The target is Type-4 uracil-DNA glycosylase from Archaea.

Target sequence: MSCGKVDPKCPNCRLSKNRTKVVPGTGPCDAKIVFIGEAPGKDEDLKGQPFVGRAGKILDDALESAGVSRNRVRITNLVKCRPPKNRRPRKDETITCTSLYLDRELQEIAPEVVCALGQTVAKHFVGTRESMSKMVGKESQIIIAGRPTKFIIAYHPAACLYQRKNLSGFRASIRTALVAADMA

Starting minibinder sequence: QNDGLEFEYARVDADNIDESLRLFKAEGFKVKKAGPQVLEFSDEDSTRDIIEFAAKVHKRLRQ

The predicted pose of the binder on its target:
């Protein structure tokens, strides 16, 4: 079973001009939970795989601490190409890329739970009226692809590289998302 | 509960968001755009009714 395919030669936004490789989501096409980051970084761009750098290690460690192997979950990004110099993707780049790929990926998988890794990701799914510290770890329900879907917001794991105080909250929010998916 | 979010939200394709909004309003829902791919529903509408009609809108528009 395949899902979340990305045209390896996609020309549809300016991010195509700087990438080395497109970075599709990875993990099962019937995953109960999808983790969504913002964009590929340097390591991801070189390897064509999401969350394989230092931030990816933090995510892997949080999953393992909850007893869940990475290969049991879906991991993906809003955009599938690395922005130059790791800048944030622009709004038009994100709309284009999610319309082409992420929204189809979510429809194909029909996950029970979506976990947004960071506020930038979360604002593409909900109206964010609260600070990140008030939203992190709370379970809500939203509609994705016409279906009710549980929604959890976590810090991006990269934020934990430079602010170690966020690590315990991050791990707790990952565990909350896994519990919501009946995996922990 | 939904304590962190007081409103029901739906993610929709940017190309379909205006038509989705029109369809929900025509059915009587109190709804607005909260972003280019996000609809926000009033807490006055039934969550069950929103979910049921959202499935119909999605199927009709193939979002």
């Amino acid at each position: 079973m395949s899902c979340g395919k990305v045209d390896p030669k996609c020309p549809n936004c300016r991010l195509s001009k700087n990438r080395t490789k497109v970075v599709p989501g990875t993990g099962p096409c019937d995953a109960k939970i999808v983790f969504i980051g913002e964009a590929p970084g340097k390591d991801e761009d070189l390897k064509g795989q999401p969350f394989v750098g230092r931030a990816g290690k933090i995510l892997d460690d949080a999953l393992e601490s909850a007893g869940v192997s990475r290969n049991r979950v879906r991991i993906t990004n809003l955009v599938k190409c690395r922005p130059p110099k790791n800048r944030r993707p622009r709004k038009d780049e994100t709309i284009t890329c999610t319309s082409l790929y992420l929204d189809r990926e979510l429809q194909e998988i029909a996950p029970e739970v979506v976990c947004a890794l960071g506020q930038t990701v979360a604002k593409h799914f909900v109206g964010t009226r609260e600070s990140m510290s008030k939203m992190v770890g709370k379970e809500s329900q939203i509609i994705i692809a016409g279906r009710p879907t549980k929604f959890i917001i976590a810090y991006h794991p990269a934020a934990c590289l430079y602010q170690r105080k966020n690590l315990s909250g991050f791990r707790a929010s990952i565990r909350t998302a896994l519990v919501a998916a009946d995996m922990a | 509960q939904n304590d962190g979010l007081e409103f029901e939200y739906a993610r929709v394709d940017a190309d379909n968001i205006d038509e989705s909004l029109r369809l929900f309003k025509a059915e009587g829902f109190k709804v607005k755009k909260a972003g280019p791919q996000v609809l926000e529903f009033s807490d006055e509408d039934s969550t069950r009714d929103i979910i049921e009609f959202a499935a119909k809108v999605h199927k009709r528009l193939r979002q």

Nothing here comes from measurement; all structures and outcomes are computed predictions.

## Variant 1: F7I

Binder Phe7 sits in a loop and makes no lasting contact with the target. Basically, F7I pushes predicted binding sharply upward, and this variant becomes the incumbent.

Ile7 rests against target Gln141 and Ile143. Binder Leu5 also gains a backbone hydrogen bond to Gln141, and binder Ile50 now meets Ile143. The compact, branched side chain probably fits where the ring does not, letting other residues settle in.

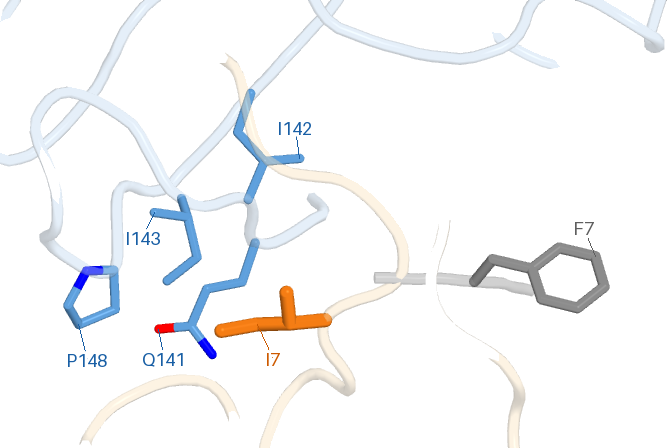
F7I near target Gln141 and Ile143, with the old binder laid onto the new pose, the old side chain gray, the new one orange and target residues blue. Only one of the repeated predictions is pictured each time, with dashes for its possible hydrogen bonds; the description keeps to bonds found in a majority of the models.

## Variant 2: Q37S

Binder Gln37, in a loop, hydrogen bonds to target Thr98 and Asp103. The Q37S variant is predicted to bind about as well as the incumbent, which stays.

The shorter serine holds no consistent contact, so glutamine's hydrogen bonds apparently add little. That is common where water can supply equivalent partners.

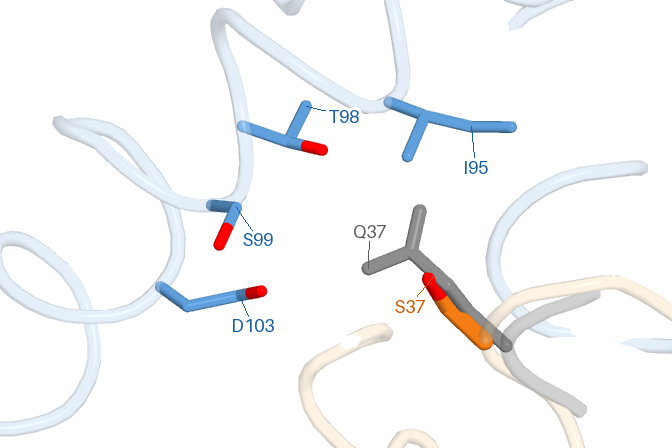
Q37S beside target Thr98 and Asp103.

## Variant 3: R11Y

Arg11, on the binder's first strand, forms a salt bridge with target Asp103, hydrogen bonds to Thr98 and the His124 backbone, and leans on Phe125. Its backbone pairs with target Ile143. R11Y is a predicted gain for binding and joins F7I in the incumbent.

Tyr11 keeps the backbone pairing, hydrogen bonds to target Asp103 and His124, and nestles against both, plus Phe125 and Ile144. Elsewhere, binder Tyr9 gains a hydrogen bond to the target Thr128 backbone, while binder Asp13 loses its bond to target Ser99. Broader packing with a polar tip seems to outweigh the salt bridge.

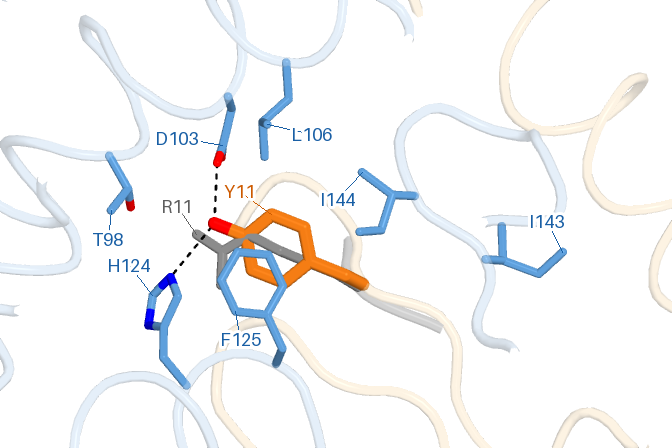
R11Y among target Asp103, His124, Phe125 and Ile144.

## Variant 4: A54Q

Ala54, on the binder's second helix, lies against target Ile143. Now, when it comes to A54Q, modelled binding gets much worse, so alanine stays.

Gln54 touches target Ile143 and Gly146, but binder Ile50 loses Ile143 and binder Tyr9 loses its bond to target Thr128. The longer side chain may prop the helix away from the surface.

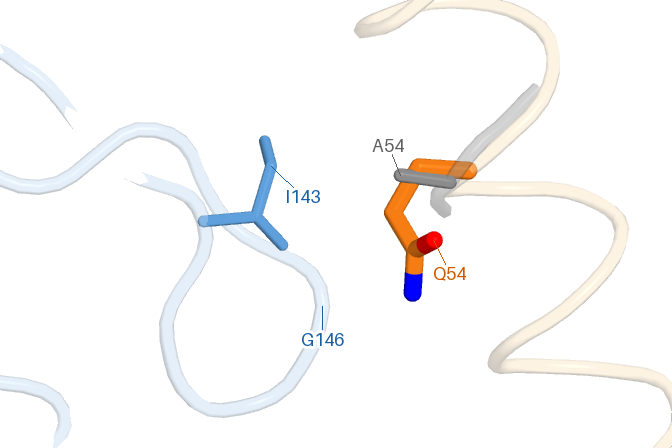
A54Q next to target Ile143 and Gly146.

## Variant 5: Y9E

Tyr9, on the binder's first strand, covers target Val126 and Gly127, hydrogen bonds to the Thr128 backbone, and pairs backbone to backbone with Ile143. Relative to the incumbent, Y9E is predicted to strongly disfavor complex formation, and it is dropped.

Glu9 retains the pairing, contacts target Val126 and Ile142, and forms a salt bridge with Arg129. That probably cannot repay losing the ring and putting a charge against nonpolar residues.

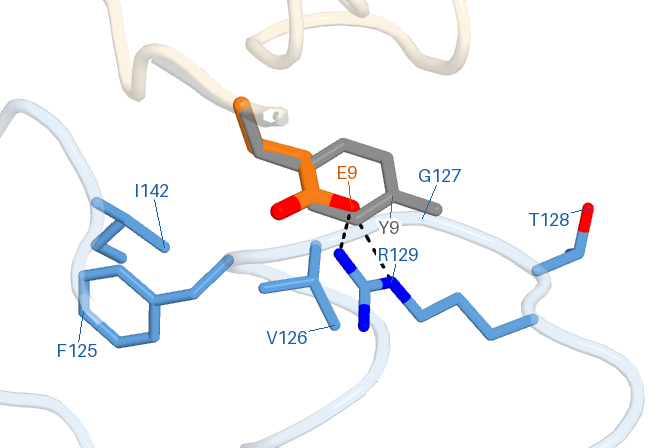
Y9E with target Val126, Gly127, Thr128, Arg129 and Ile142.

## Variant 6: V38I

Val38, on the binder's third strand, contacts target Phe125 and Val126. The calculations indicate that V38I is neutral toward complex formation, so valine remains.

Ile38 keeps those partners and also reaches target His124. There seems to be room for the extra carbon, but little reward for it.

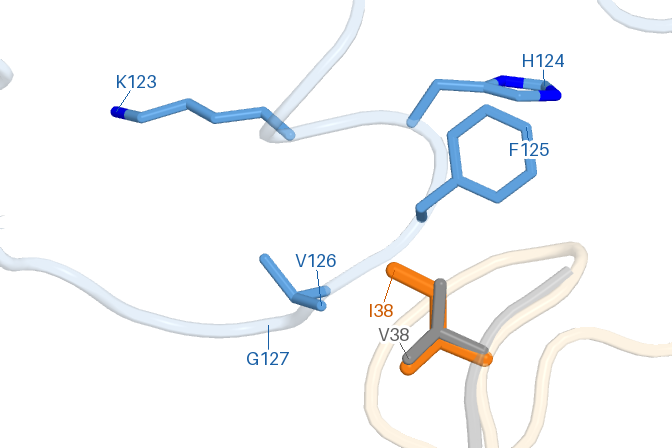
V38I near target His124, Phe125 and Val126.

## Variant 7: A10M

Ala10, on the binder's first strand, touches target Ile143. Basically, A10M moves predicted binding nowhere and is not kept.

Met10 meets the same isoleucine, and binder His58 gains a hydrogen bond to the target Ala145 backbone. The longer side chain finds no new partner, which may be why it brings no advantage.

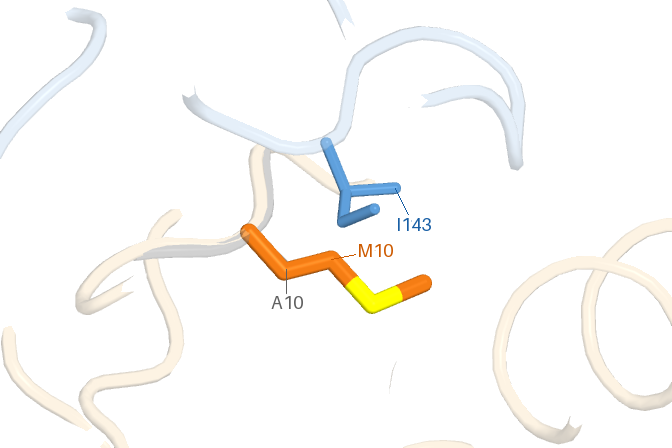
A10M beside target Ile143.

## Variant 8: N2S

Asn2, in the binder's N-terminal loop, only grazes target Gln141. The N2S variant is expected to bind about as well as the incumbent, which is retained.

Ser2 has no persistent contact. The original touch was presumably too slight to matter.

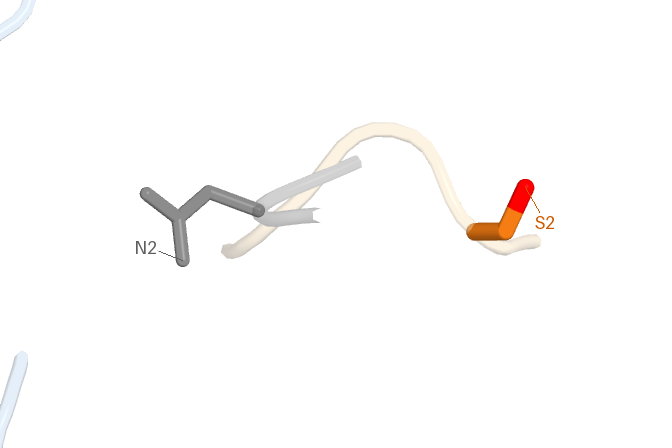
N2S with the old binder laid onto the new pose and no target residue close enough to draw.

## Variant 9: S20T

Ser20, on the binder's first helix, has no regular partner on the target. S20T is binding-neutral in the model, so serine stays.

Thr20 does not engage the target either, as one might expect of a conservative swap away from the interface.

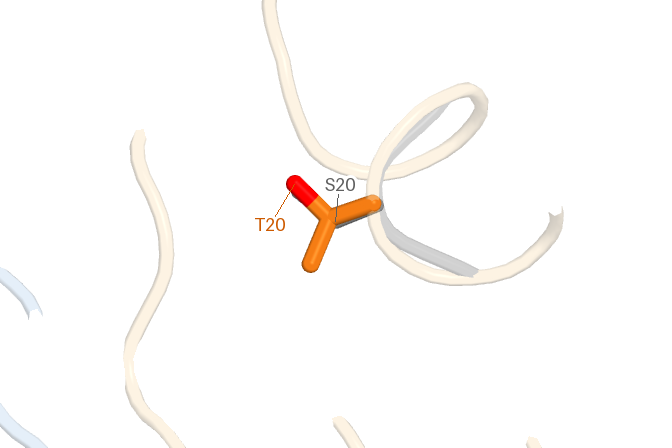
S20T, with no target residue near enough to show.

## Variant 10: I7Q

Binder Ile7 sits against target Gln141 and Ile143. With I7Q, predicted binding gets much worse, and the incumbent keeps isoleucine.

The variant cannot be placed reliably on the target, so its contacts are unknown. Since phenylalanine also fares poorly here, the position seems to need both nonpolar character and a compact shape.

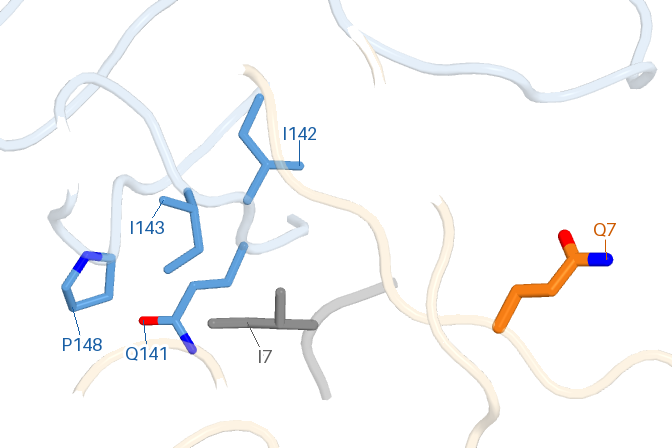
I7Q laid onto the earlier design's pose, near target Gln141 and Ile143.

## Variant 11: Y11Q

Binder Tyr11 hydrogen bonds to target Asp103 and His124, with its ring also meeting Phe125 and Ile144. Relative to the incumbent, Y11Q seems to heavily disfavor the modelled complex and is discarded.

No trustworthy bound arrangement emerges. Glutamine can hydrogen bond, but it probably supplies neither tyrosine's broad packing nor arginine's reach and charge.

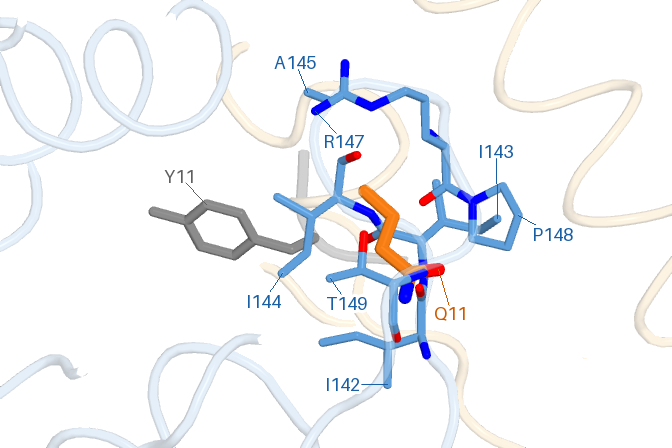
Y11Q laid onto the earlier design's pose, near target Ile142, Ile143 and Ile144.

## Variant 12: R62H

Arg62, at the end of the binder's second helix, brushes target Gln107. The calculations indicate that R62H is neutral toward complex formation, leaving the incumbent unchanged.

His62 makes similarly marginal contact, suggesting that arginine's positive charge contributes little here.

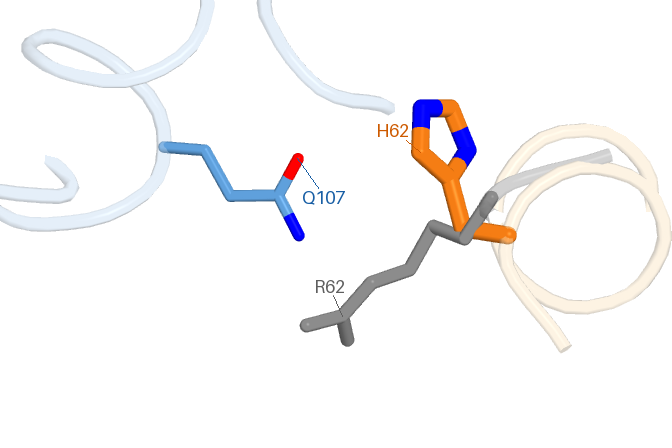
R62H near target Gln107.

## Variant 13: Q37L

Binder Gln37 offers its amide to target Thr98 and Asp103. Basically, Q37L pushes predicted binding steeply downward, so glutamine stays.

Leu37 finds no stable partner, binder Val38 loses target Phe125, and binder Tyr9 loses its bond to target Thr128. Serine gives up the amide without penalty, so its absence is an unlikely explanation. A bulky nonpolar group may instead suit this polar patch badly and disturb nearby packing.

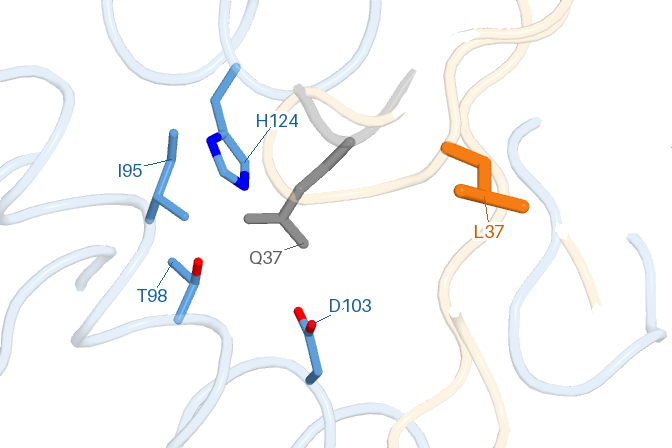
Q37L with target Ile95, Thr98, Asp103 and His124.

## Variant 14: R62K

Binder Arg62 has only its glancing contact with target Gln107. The R62K variant is predicted to bind about as well as the incumbent and is not adopted.

Lys62 keeps the charge and the faint contact. As with histidine, the result suggests a tolerant position at the rim.

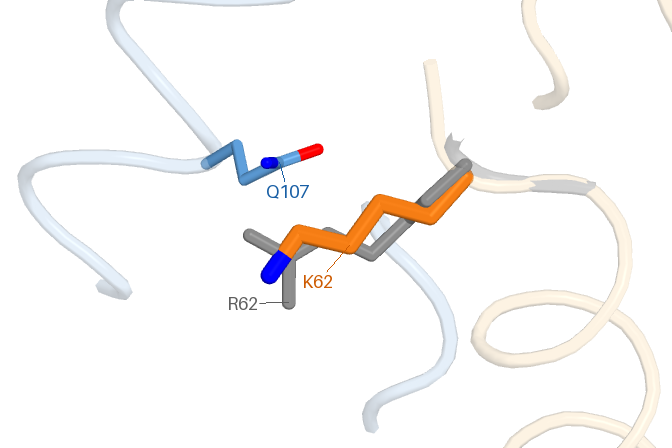
R62K beside target Gln107.

## Variant 15: Y9F

Binder Tyr9 lies over target Val126 and Gly127 and hydrogen bonds to the Thr128 backbone. Y9F is computed to be binding-neutral, so tyrosine remains.

Phe9 loses that hydrogen bond but preserves the packing and the backbone pairing with target Ile143. Read alongside Y9E, this suggests that the ring matters and the hydroxyl is optional.

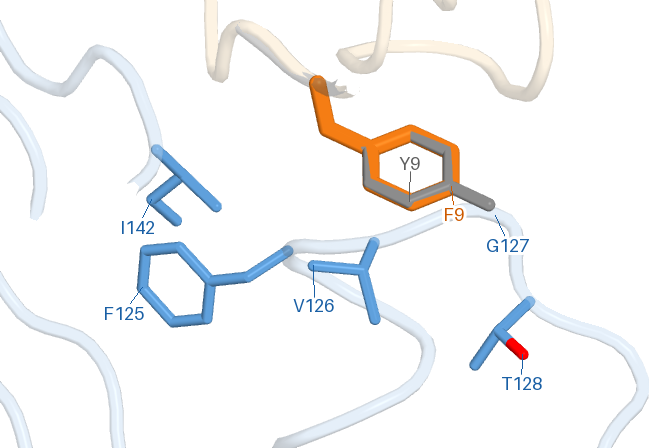
Y9F near target Val126, Gly127 and Thr128.

## Variant 16: A54H

Binder Ala54 presents its methyl group to target Ile143. When it comes to A54H, predicted binding gets much worse, and the incumbent stands.

His54 still touches Ile143, and binder His58 gains a hydrogen bond to the target Ala145 backbone, but binder Ile50 comes away from Ile143. Glutamine causes the same loss, which points to crowding as the likely problem.

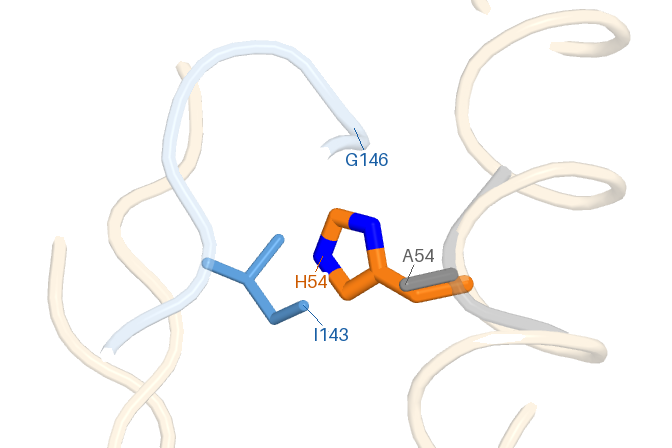
A54H next to target Ile143 and Gly146.

## What this target wants

The best design carries F7I and R11Y. It is predicted to bind far better than the start, with a confidently modelled interface.

Final sequence: QNDGLEIEYAYVDADNIDESLRLFKAEGFKVKKAGPQVLEFSDEDSTRDIIEFAAKVHKRLRQ

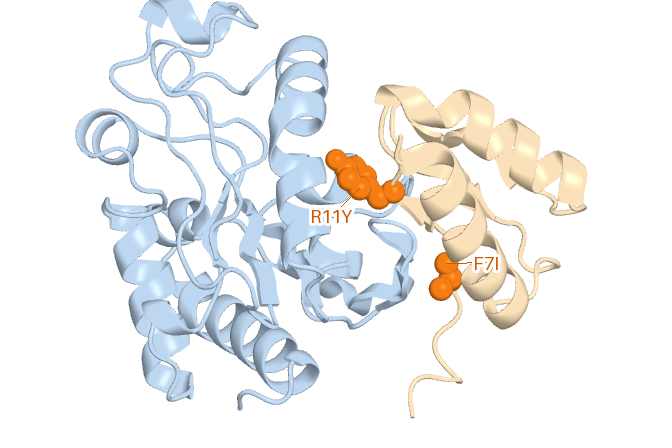
The final complex, with the target pale blue, the binder pale orange and the F7I and R11Y side chains as orange spheres.

The predictions favor a binder built around target Ile143. Binder positions 9 and 11 pair with its backbone, while binder Ile7, Ala10, Ile50 and Ala54 gather around it. The binder's second helix extends the interface, with Ile51 on target Pro148 and His58 hydrogen bonded to target Gln107, though neither is varied here.

Among the side chains tried, the preferred ones are a compact aliphatic residue at binder position 7, an aromatic ring at 9 over target Val126 and Gly127, and a small residue at 54. At 11, tyrosine does best, combining ring packing with hydrogen bonds to target Asp103 and His124. Position 37 accepts polar glutamine or serine, and the swaps tried at 2, 10, 20, 38 and 62 make little difference.

The predictions argue against phenylalanine or glutamine at 7, glutamate at 9, glutamine at 11, leucine at 37 and bulk at 54. In these models, a new salt bridge or hydrogen bond does not appear to compensate for disrupted nonpolar packing.